Fitting a helical minibinder to the strands of a ChsH2 zinc ribbon protein

A surface made of β-strands poses a double chemical problem. Its exposed nonpolar side chains are best covered by other nonpolar groups, while its free backbone amides and carbonyls need hydrogen-bond partners once water is displaced. A helix spends most of its own backbone hydrogen bonds internally, so it must meet both demands largely with side chains. Here the strands belong to a ChsH2 rubredoxin-like zinc ribbon domain-containing protein from Pseudomonas, and the helices to a 69-residue minibinder. All structures and outcomes come from prediction, and no binding has been measured.

Target sequence: MAFMIQQCAGCGQSSFPPRYCCPRCGEAQWQDVAAEAGRVAQATVVRARVGMAGGEHLHLASVELREGPVVIALTAGPLPPGTLVELAIDEQRRIVAQPACSDL

Starting binder sequence: HNEMYMSEEEMKMHMNFMNTIEKNMDKMRMSEEMKKEHRKIKKMFKKAGGMKAAAEIMEEHILKILRAL

Computed backbone of the complex, before any changes:
């Protein structure tokens, strides 16, 4: 499922998460745009705390979107800083990122 | 009982991740309240030297950021 961010109808700035008004120009009208690509800025691993014994590990990355916003996404494993990724929404409505580049 | 501390490598990963978030707070659209909390938790984690109890607090904060975005 596509990861959708908001673009201000007044000034064109891309923004995420959703806000009532554009922080740049004050416009309340937004357009949904797909954020398909980004670059890993940093990554870590955390233990999920949803009441499970010992917890599960979640691989997370901070991702600089091509459009400018920075988001946190789940990854299948550790990704080095600088990795180009594609973004999507999974079945549980979480932002996920996977390596986009195929060298060959 | 014996696993009171995370490894130095895990501590470095967490610190690097927190530092990168701090550099990008505006691009992440963090509220002023969340920015203050982020700085507070980063300081706490540094002082704790990798204790898992402090790591749990930091990880809950990271997950809170994930949910807010």
């Amino acid at each position: 499922m596509a990861f959708m961010i908001q673009q201000c109808a007044g000034c064109g700035q891309s923004s995420f998460p959703p806000r009532y008004c554009c922080p740049r120009c004050g416009e309340a009208q937004w357009q949904d745009v797909a954020a398909e690509a980004g670059r890993v800025a940093q990554a870590t691993v955390v233990r999920a705390r949803v009441g499970m014994a010992g917890g599960e590990h979640l691989h997370l990355a901070s991702v600089e979107l091509r459009e400018g916003p920075v988001v946190i996404a789940l990854t299948a494993g550790p990704l080095p800083p600088g990795t180009l990724v594609e973004l999507a929404i999974d079945e549980q409505r979480r932002i996920v990122a996977q390596p986009a580049c195929s060298d060959l | 009982h014996n696993e009171m501390y995370m490894s130095e490598e895990e501590m470095k990963m967490h610190m690097n991740f927190m530092n990168t978030i701090e550099k990008n707070m505006d691009k992440m659209r963090m509220s002023e309240e969340m920015k203050k909390e982020h700085r507070k938790i980063k300081k706490m984690f540094k002082k704790a030297g990798g204790m898992k109890a402090a790591a749990e607090i930091m990880e809950e904060h990271i997950l809170k950021i994930l949910r807010a975005l």

In the starting model, binder helix 1 lays F17 across target Q42, A43, T44, L60, A61, S62 and I72, while binder H14 hydrogen-bonds to target T44. Helix 3 runs past target R49, V46 and I72. Each mutant is compared with the parent sequence, meaning the best design so far, and its mutations are carried forward only if predicted binding improves. Mutations always refer to the binder.

1. R67I leaves predicted affinity about the same. Neither arginine nor isoleucine at this helix 3 position keeps a steady contact with the target. Neighboring binder L66 gains a contact with target L74, but exchanging charge for hydrophobicity outside the interface brings no evident benefit, and R67 stays.

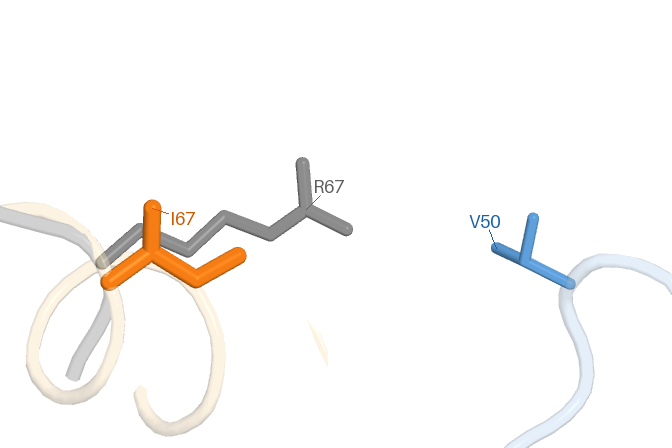
R67I near target V50, with the old side chain in gray, the new one in orange and the target residue in blue. Dashes in these pictures mark polar contacts in a single prediction; the description keeps to bonds found in a majority of the models.

2. S31Y is predicted to impair binding severely. Binder S31 lies in a loop and has no stable contact with the target, and the tyrosine mutant cannot be placed on the target reliably, so contacts do not explain the loss. One possibility is that the loop needs a small residue to turn properly after helix 1. Serine is retained.

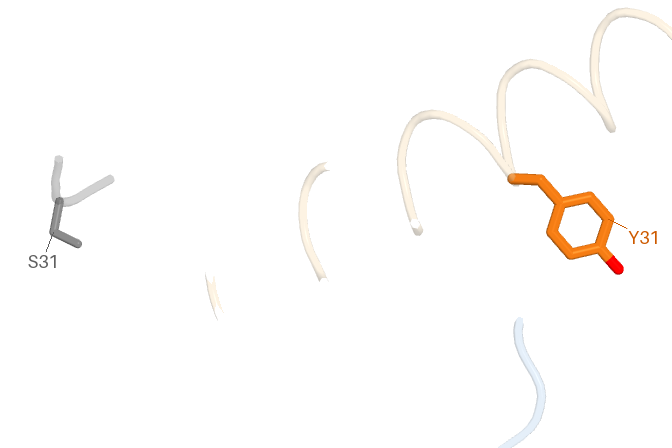
S31Y, with the mutant laid onto the parent's pose and no target residue close enough to be drawn.

3. L66H gives a better predicted binder. Near the end of helix 3, leucine touches only target I72. Histidine keeps that contact, extends to target A73, L74 and I95, and hydrogen-bonds to the I72 backbone. A flat ring with polar nitrogens plausibly suits a strand that offers both nonpolar side chains and backbone groups, although this comparison cannot distinguish the benefit of adding histidine from that of removing leucine. L66H enters the parent sequence.

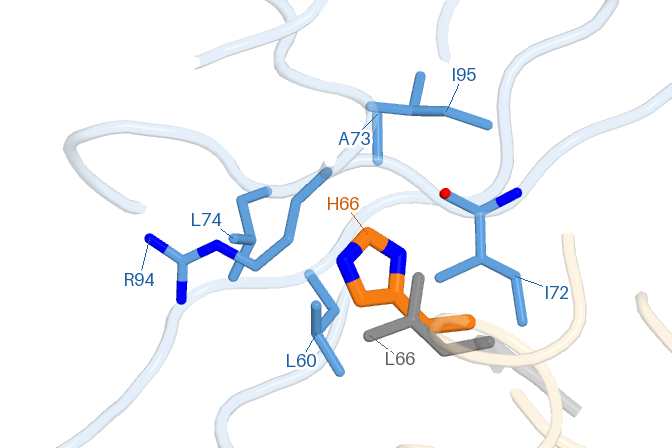
L66H among target L60, I72, A73, L74, R94 and I95.

4. I62L makes little difference to predicted binding. Isoleucine in helix 3 only grazes target T44, V46, L60 and I72, and leucine grazes the same patch apart from I72. Binder L69 also loses its contact with target P17. Moving the branch of a loosely packed side chain seems to matter little, and the mutation is not carried forward from this mutant.

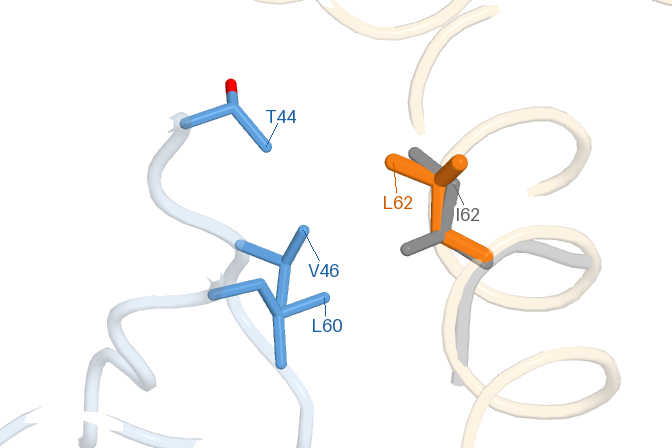
I62L beside target T44, V46 and L60.

5. With H66A, predicted affinity is essentially unchanged. Alanine still touches target I72 but gives up the backbone hydrogen bond and the contacts with target A73, L74 and I95. Elsewhere, binder R29 gains target R19 and binder L69 loses target P17. This qualifies mutant 3: since alanine does about as well as histidine, the earlier gain may owe more to removing an ill-fitting leucine than to histidine's added interactions. The parent sequence keeps H66.

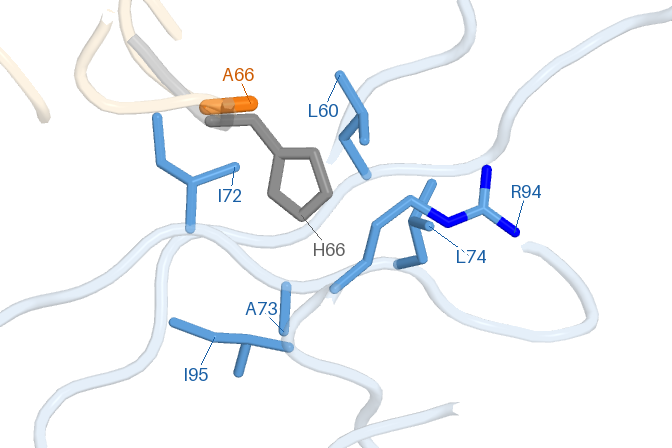
H66A among target L60, I72, A73, L74, R94 and I95.

6. E59S is neither a better nor a poorer predicted binder. In the parent, this helix 3 glutamate rests on target V46, hydrogen-bonds to the backbone of target R47 and forms a salt bridge with its side chain. Serine keeps only the V46 contact, while binder L63 gains target L58 and binder L69 loses target P17. The polar interactions may earn little because water competes for the same groups. E59 remains.

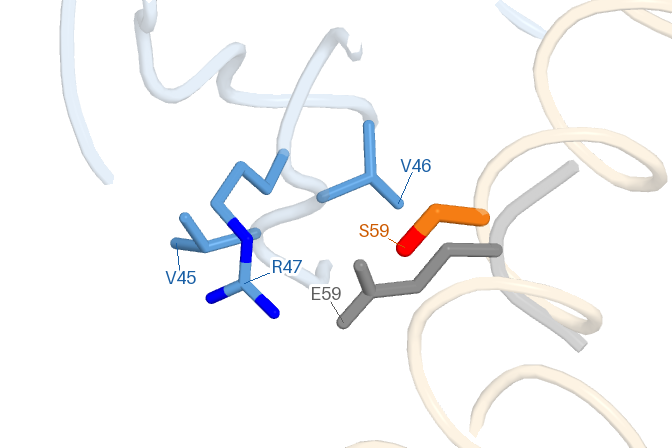
E59S next to target V45, V46 and R47.

7. R29G is predicted to improve binding. The arginine, in the loop after helix 1, hydrogen-bonds to target S15, makes a backbone hydrogen bond with target R19 and lies against target F16, P17 and P23. Glycine merely brushes target F16, P17 and R19, and binder L69 loses P17, so the contacts alone do not account for the gain. Glycine may allow a more comfortable turn, or it may help to remove a positive charge near target R19. R29G joins L66H in the parent sequence.

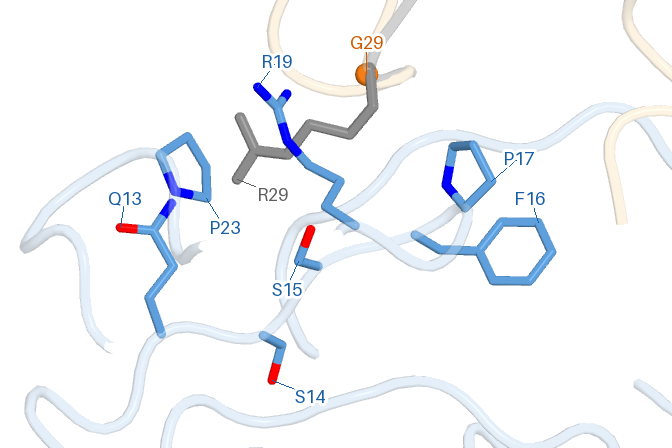
R29G with target residues including S15, F16, P17, R19 and P23.

8. For I62L/L69Q, predicted affinity is higher. At the binder's C-terminus, leucine contacts target F16, R94 and I95. Glutamine keeps F16 and I95, reaches target V71 and I72, and hydrogen-bonds to the I72 backbone, a natural role for an amide beside a strand. Binder position 62 remains in light contact, moving from target L60 and I72 to T44, V46 and L60. Binder I21 replaces binder I65 against target I72, and binder E60 loses a salt bridge to target R49. Because I62L alone is neutral in an earlier parent, L69Q is the likelier contributor, though it is not tested separately. Both mutations are carried forward.

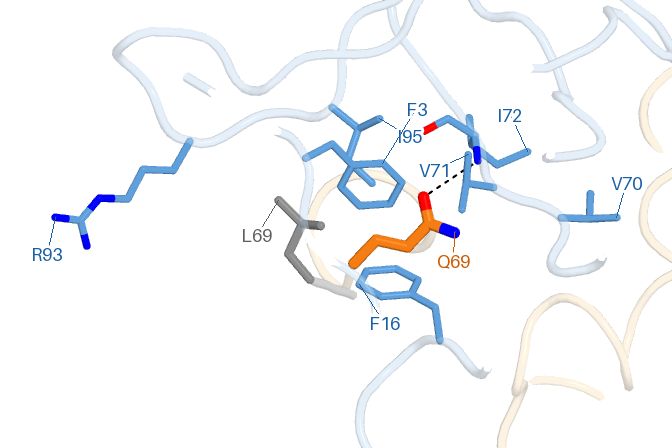
L69Q with target residues including F16, V70, V71, I72 and I95.

9. E60W has no appreciable effect on predicted binding. Glutamate at this helix 3 position scarcely reaches target R49, whereas tryptophan lies against target A48 and hydrogen-bonds to its backbone. Binder I65 regains target I72, and binder E56 loses target R49. The large ring seems to rearrange peripheral contacts without a net gain, so E60 stays.

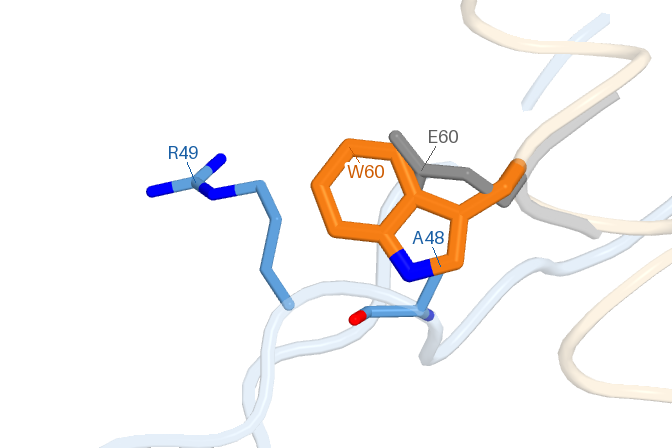
E60W beside target A48 and R49.

10. I21L/M28Y is a much poorer predicted binder. Both positions lie in helix 1. Leucine touches target I72 just as isoleucine does, and tyrosine keeps methionine's contacts with target V70 and I72 while adding V71. Binder I65 also gains target I72, so lost contacts are not the explanation. A rigid aromatic ring may fit worse than flexible methionine, or the altered branching at position 21 may disturb packing. The two effects cannot be separated, and neither mutation is kept.

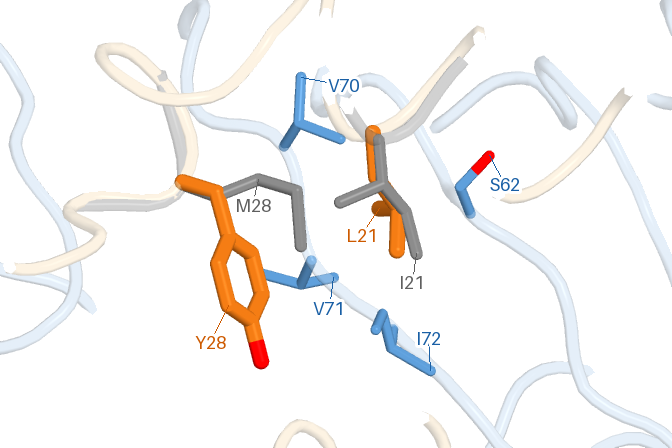
I21L/M28Y against target S62, V70, V71 and I72.

11. After E59Q, predicted affinity stays level. Glutamine preserves the contact with target V46 and the hydrogen bond to the target R47 backbone, but loses the salt bridge, which in this parent is with target R49. As the two side chains are nearly the same shape, this is a fairly clean indication that the charge contributes little. The parent sequence is unchanged.

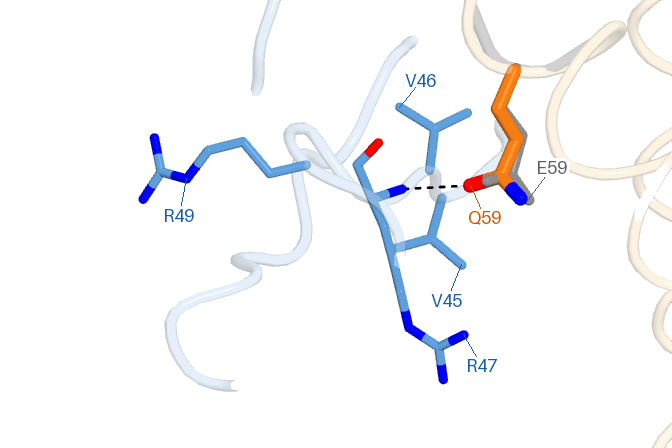
E59Q near target V45, V46, R47 and R49.

12. H14M/L62Y is predicted to impair binding greatly. In helix 1, methionine still touches target T44 but lacks histidine's hydrogen bond to it. In helix 3, tyrosine packs against target L60 and I72, where leucine makes only glancing contacts with target T44, V46 and L60. The whole binder shifts: its E59 loses the hydrogen bond to target R47, its L63 leaves target V46 and its Q69 leaves target F16. Binder A68 gains a backbone hydrogen bond with target R93, while binder K52 approaches the like charge of target R47. The tyrosine may act as a wedge, or the lost histidine bond may loosen helix 1, but neither mutation is isolated. Both are dropped.

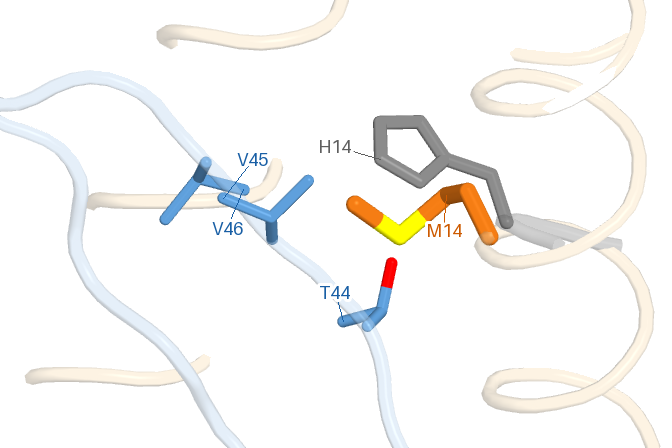
H14M beside target T44, V45 and V46.

13. N16S/E59D is predicted to bind about as well as the parent sequence. Both side chains become shorter. Serine in helix 1 still touches target Q42, and aspartate retains target V46 and the bond to the R47 backbone while losing the R49 salt bridge. Binder L62 settles onto target V46, and binder E56 leaves target R49. Both positions appear to tolerate trimming, but the pair is not adopted.

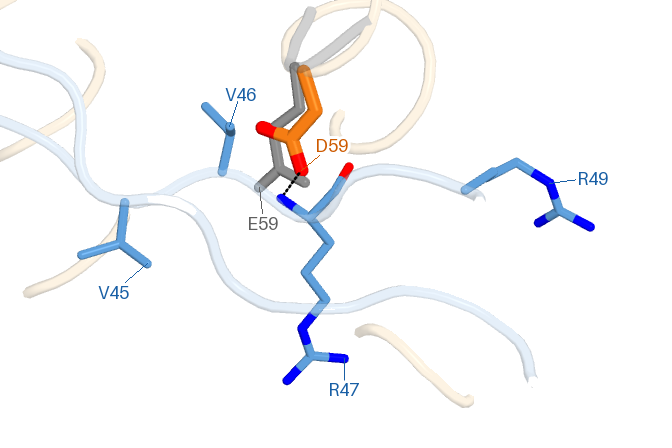
E59D near target V45, V46, R47 and R49.

14. E56W leaves predicted binding much as it is. Glutamate in helix 3 lies against target R49, and tryptophan covers both R47 and R49, with binder I65 again reaching target I72. Aromatic rings can stack favorably on arginine, but these arginines may be too exposed and mobile for that to pay. E56 is retained.

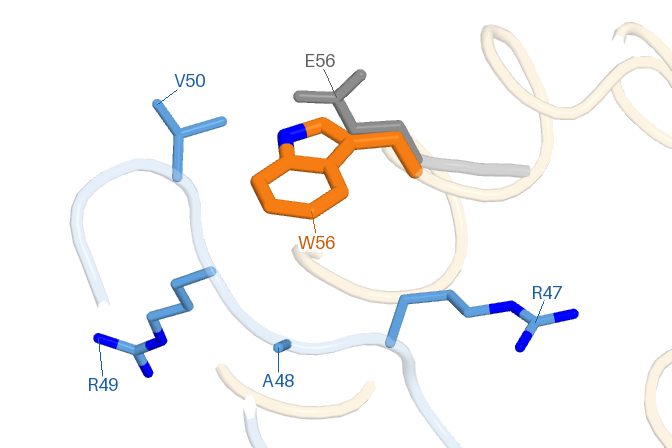
E56W alongside target R47, A48, R49 and V50.

15. E59V is a comparable predicted binder. Valine keeps the contact with target V46 and loses the polar bonds to target R47 and R49. Binder M13 gains target V45 and binder I65 gains target I72, while binder L63 loses target V46. Glutamate, serine, glutamine, aspartate and valine all touch V46 and fare alike, suggesting that position 59 needs no particular polar chemistry. The parent keeps glutamate.

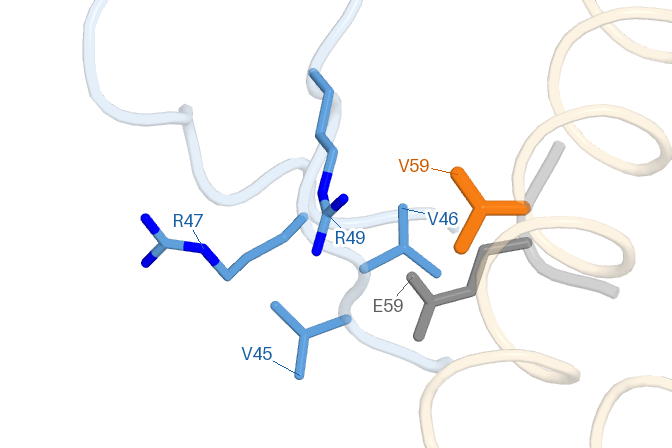
E59V near target V45, V46, R47 and R49.

16. With K27W, predicted affinity is far lower. Lysine, near the end of helix 1, rests on target V70, and the two residues share a backbone-to-backbone hydrogen bond. Tryptophan loses both interactions and lies against target Q13 and P69 instead. Binder D26 gains a backbone hydrogen bond with target R19 and binder I65 gains target I72, but binder E56 and H66 lose target R49 and I95, respectively. The bulky ring probably pulls the helix end off the strand, which illustrates how a side-chain change can cost a main-chain bond. K27 stays.

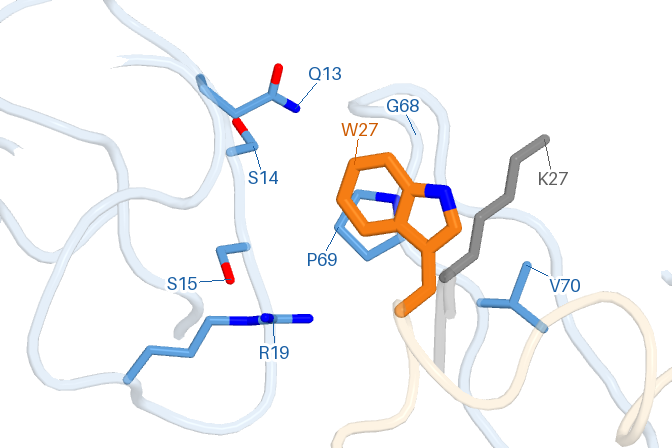
K27W with target residues including Q13, R19, G68, P69 and V70.

The best design overall is mutant 8, which carries R29G/I62L/L66H/Q69 in place of the starting R29, I62, L66 and L69. It is a far better predicted binder than the start, and its interface is modelled with confidence.

Final binder sequence: HNEMYMSEEEMKMHMNFMNTIEKNMDKMGMSEEMKKEHRKIKKMFKKAGGMKAAAEIMEEHLLKIHRAQ

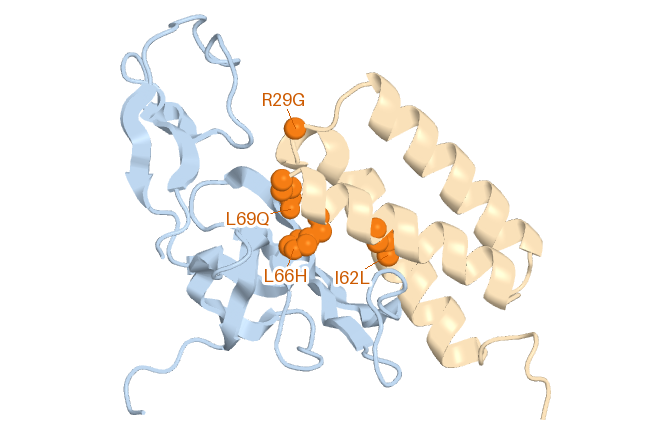
The final complex, with the target in pale blue, the binder in pale orange and the side chains that differ from the start as orange spheres.

The predictions favor a binder that covers the target's nonpolar strand surface while pairing with its backbone. In helix 1, aromatic F17 spans the central patch, aliphatic I21 and flexible M28 cover target I72, and H14 hydrogen-bonds to target T44. The role of binder F17 is inferred from structure alone, and the other three are changed only in double mutants. Binder position 27 needs a side chain, such as lysine, that lets its backbone pair with target V70. Toward the binder's C-terminus, the predictions favor histidine or alanine over leucine at 66, and probably glutamine at 69, where it reaches the backbone of target I72. In the binder's loop they favor small residues, glycine at 29 and serine at 31.

Binder positions 56, 59 and 60, which face the region of target R47 and R49, tolerate the changes tried, and neither salt bridges nor added rings there bring a clear predicted advantage. Leucine and isoleucine both serve at binder position 62. The main thing to avoid is new aromatic bulk at binder positions 27 and 31, and possibly at 28 and 62, where tyrosine accompanies a second mutation in much poorer predicted binders.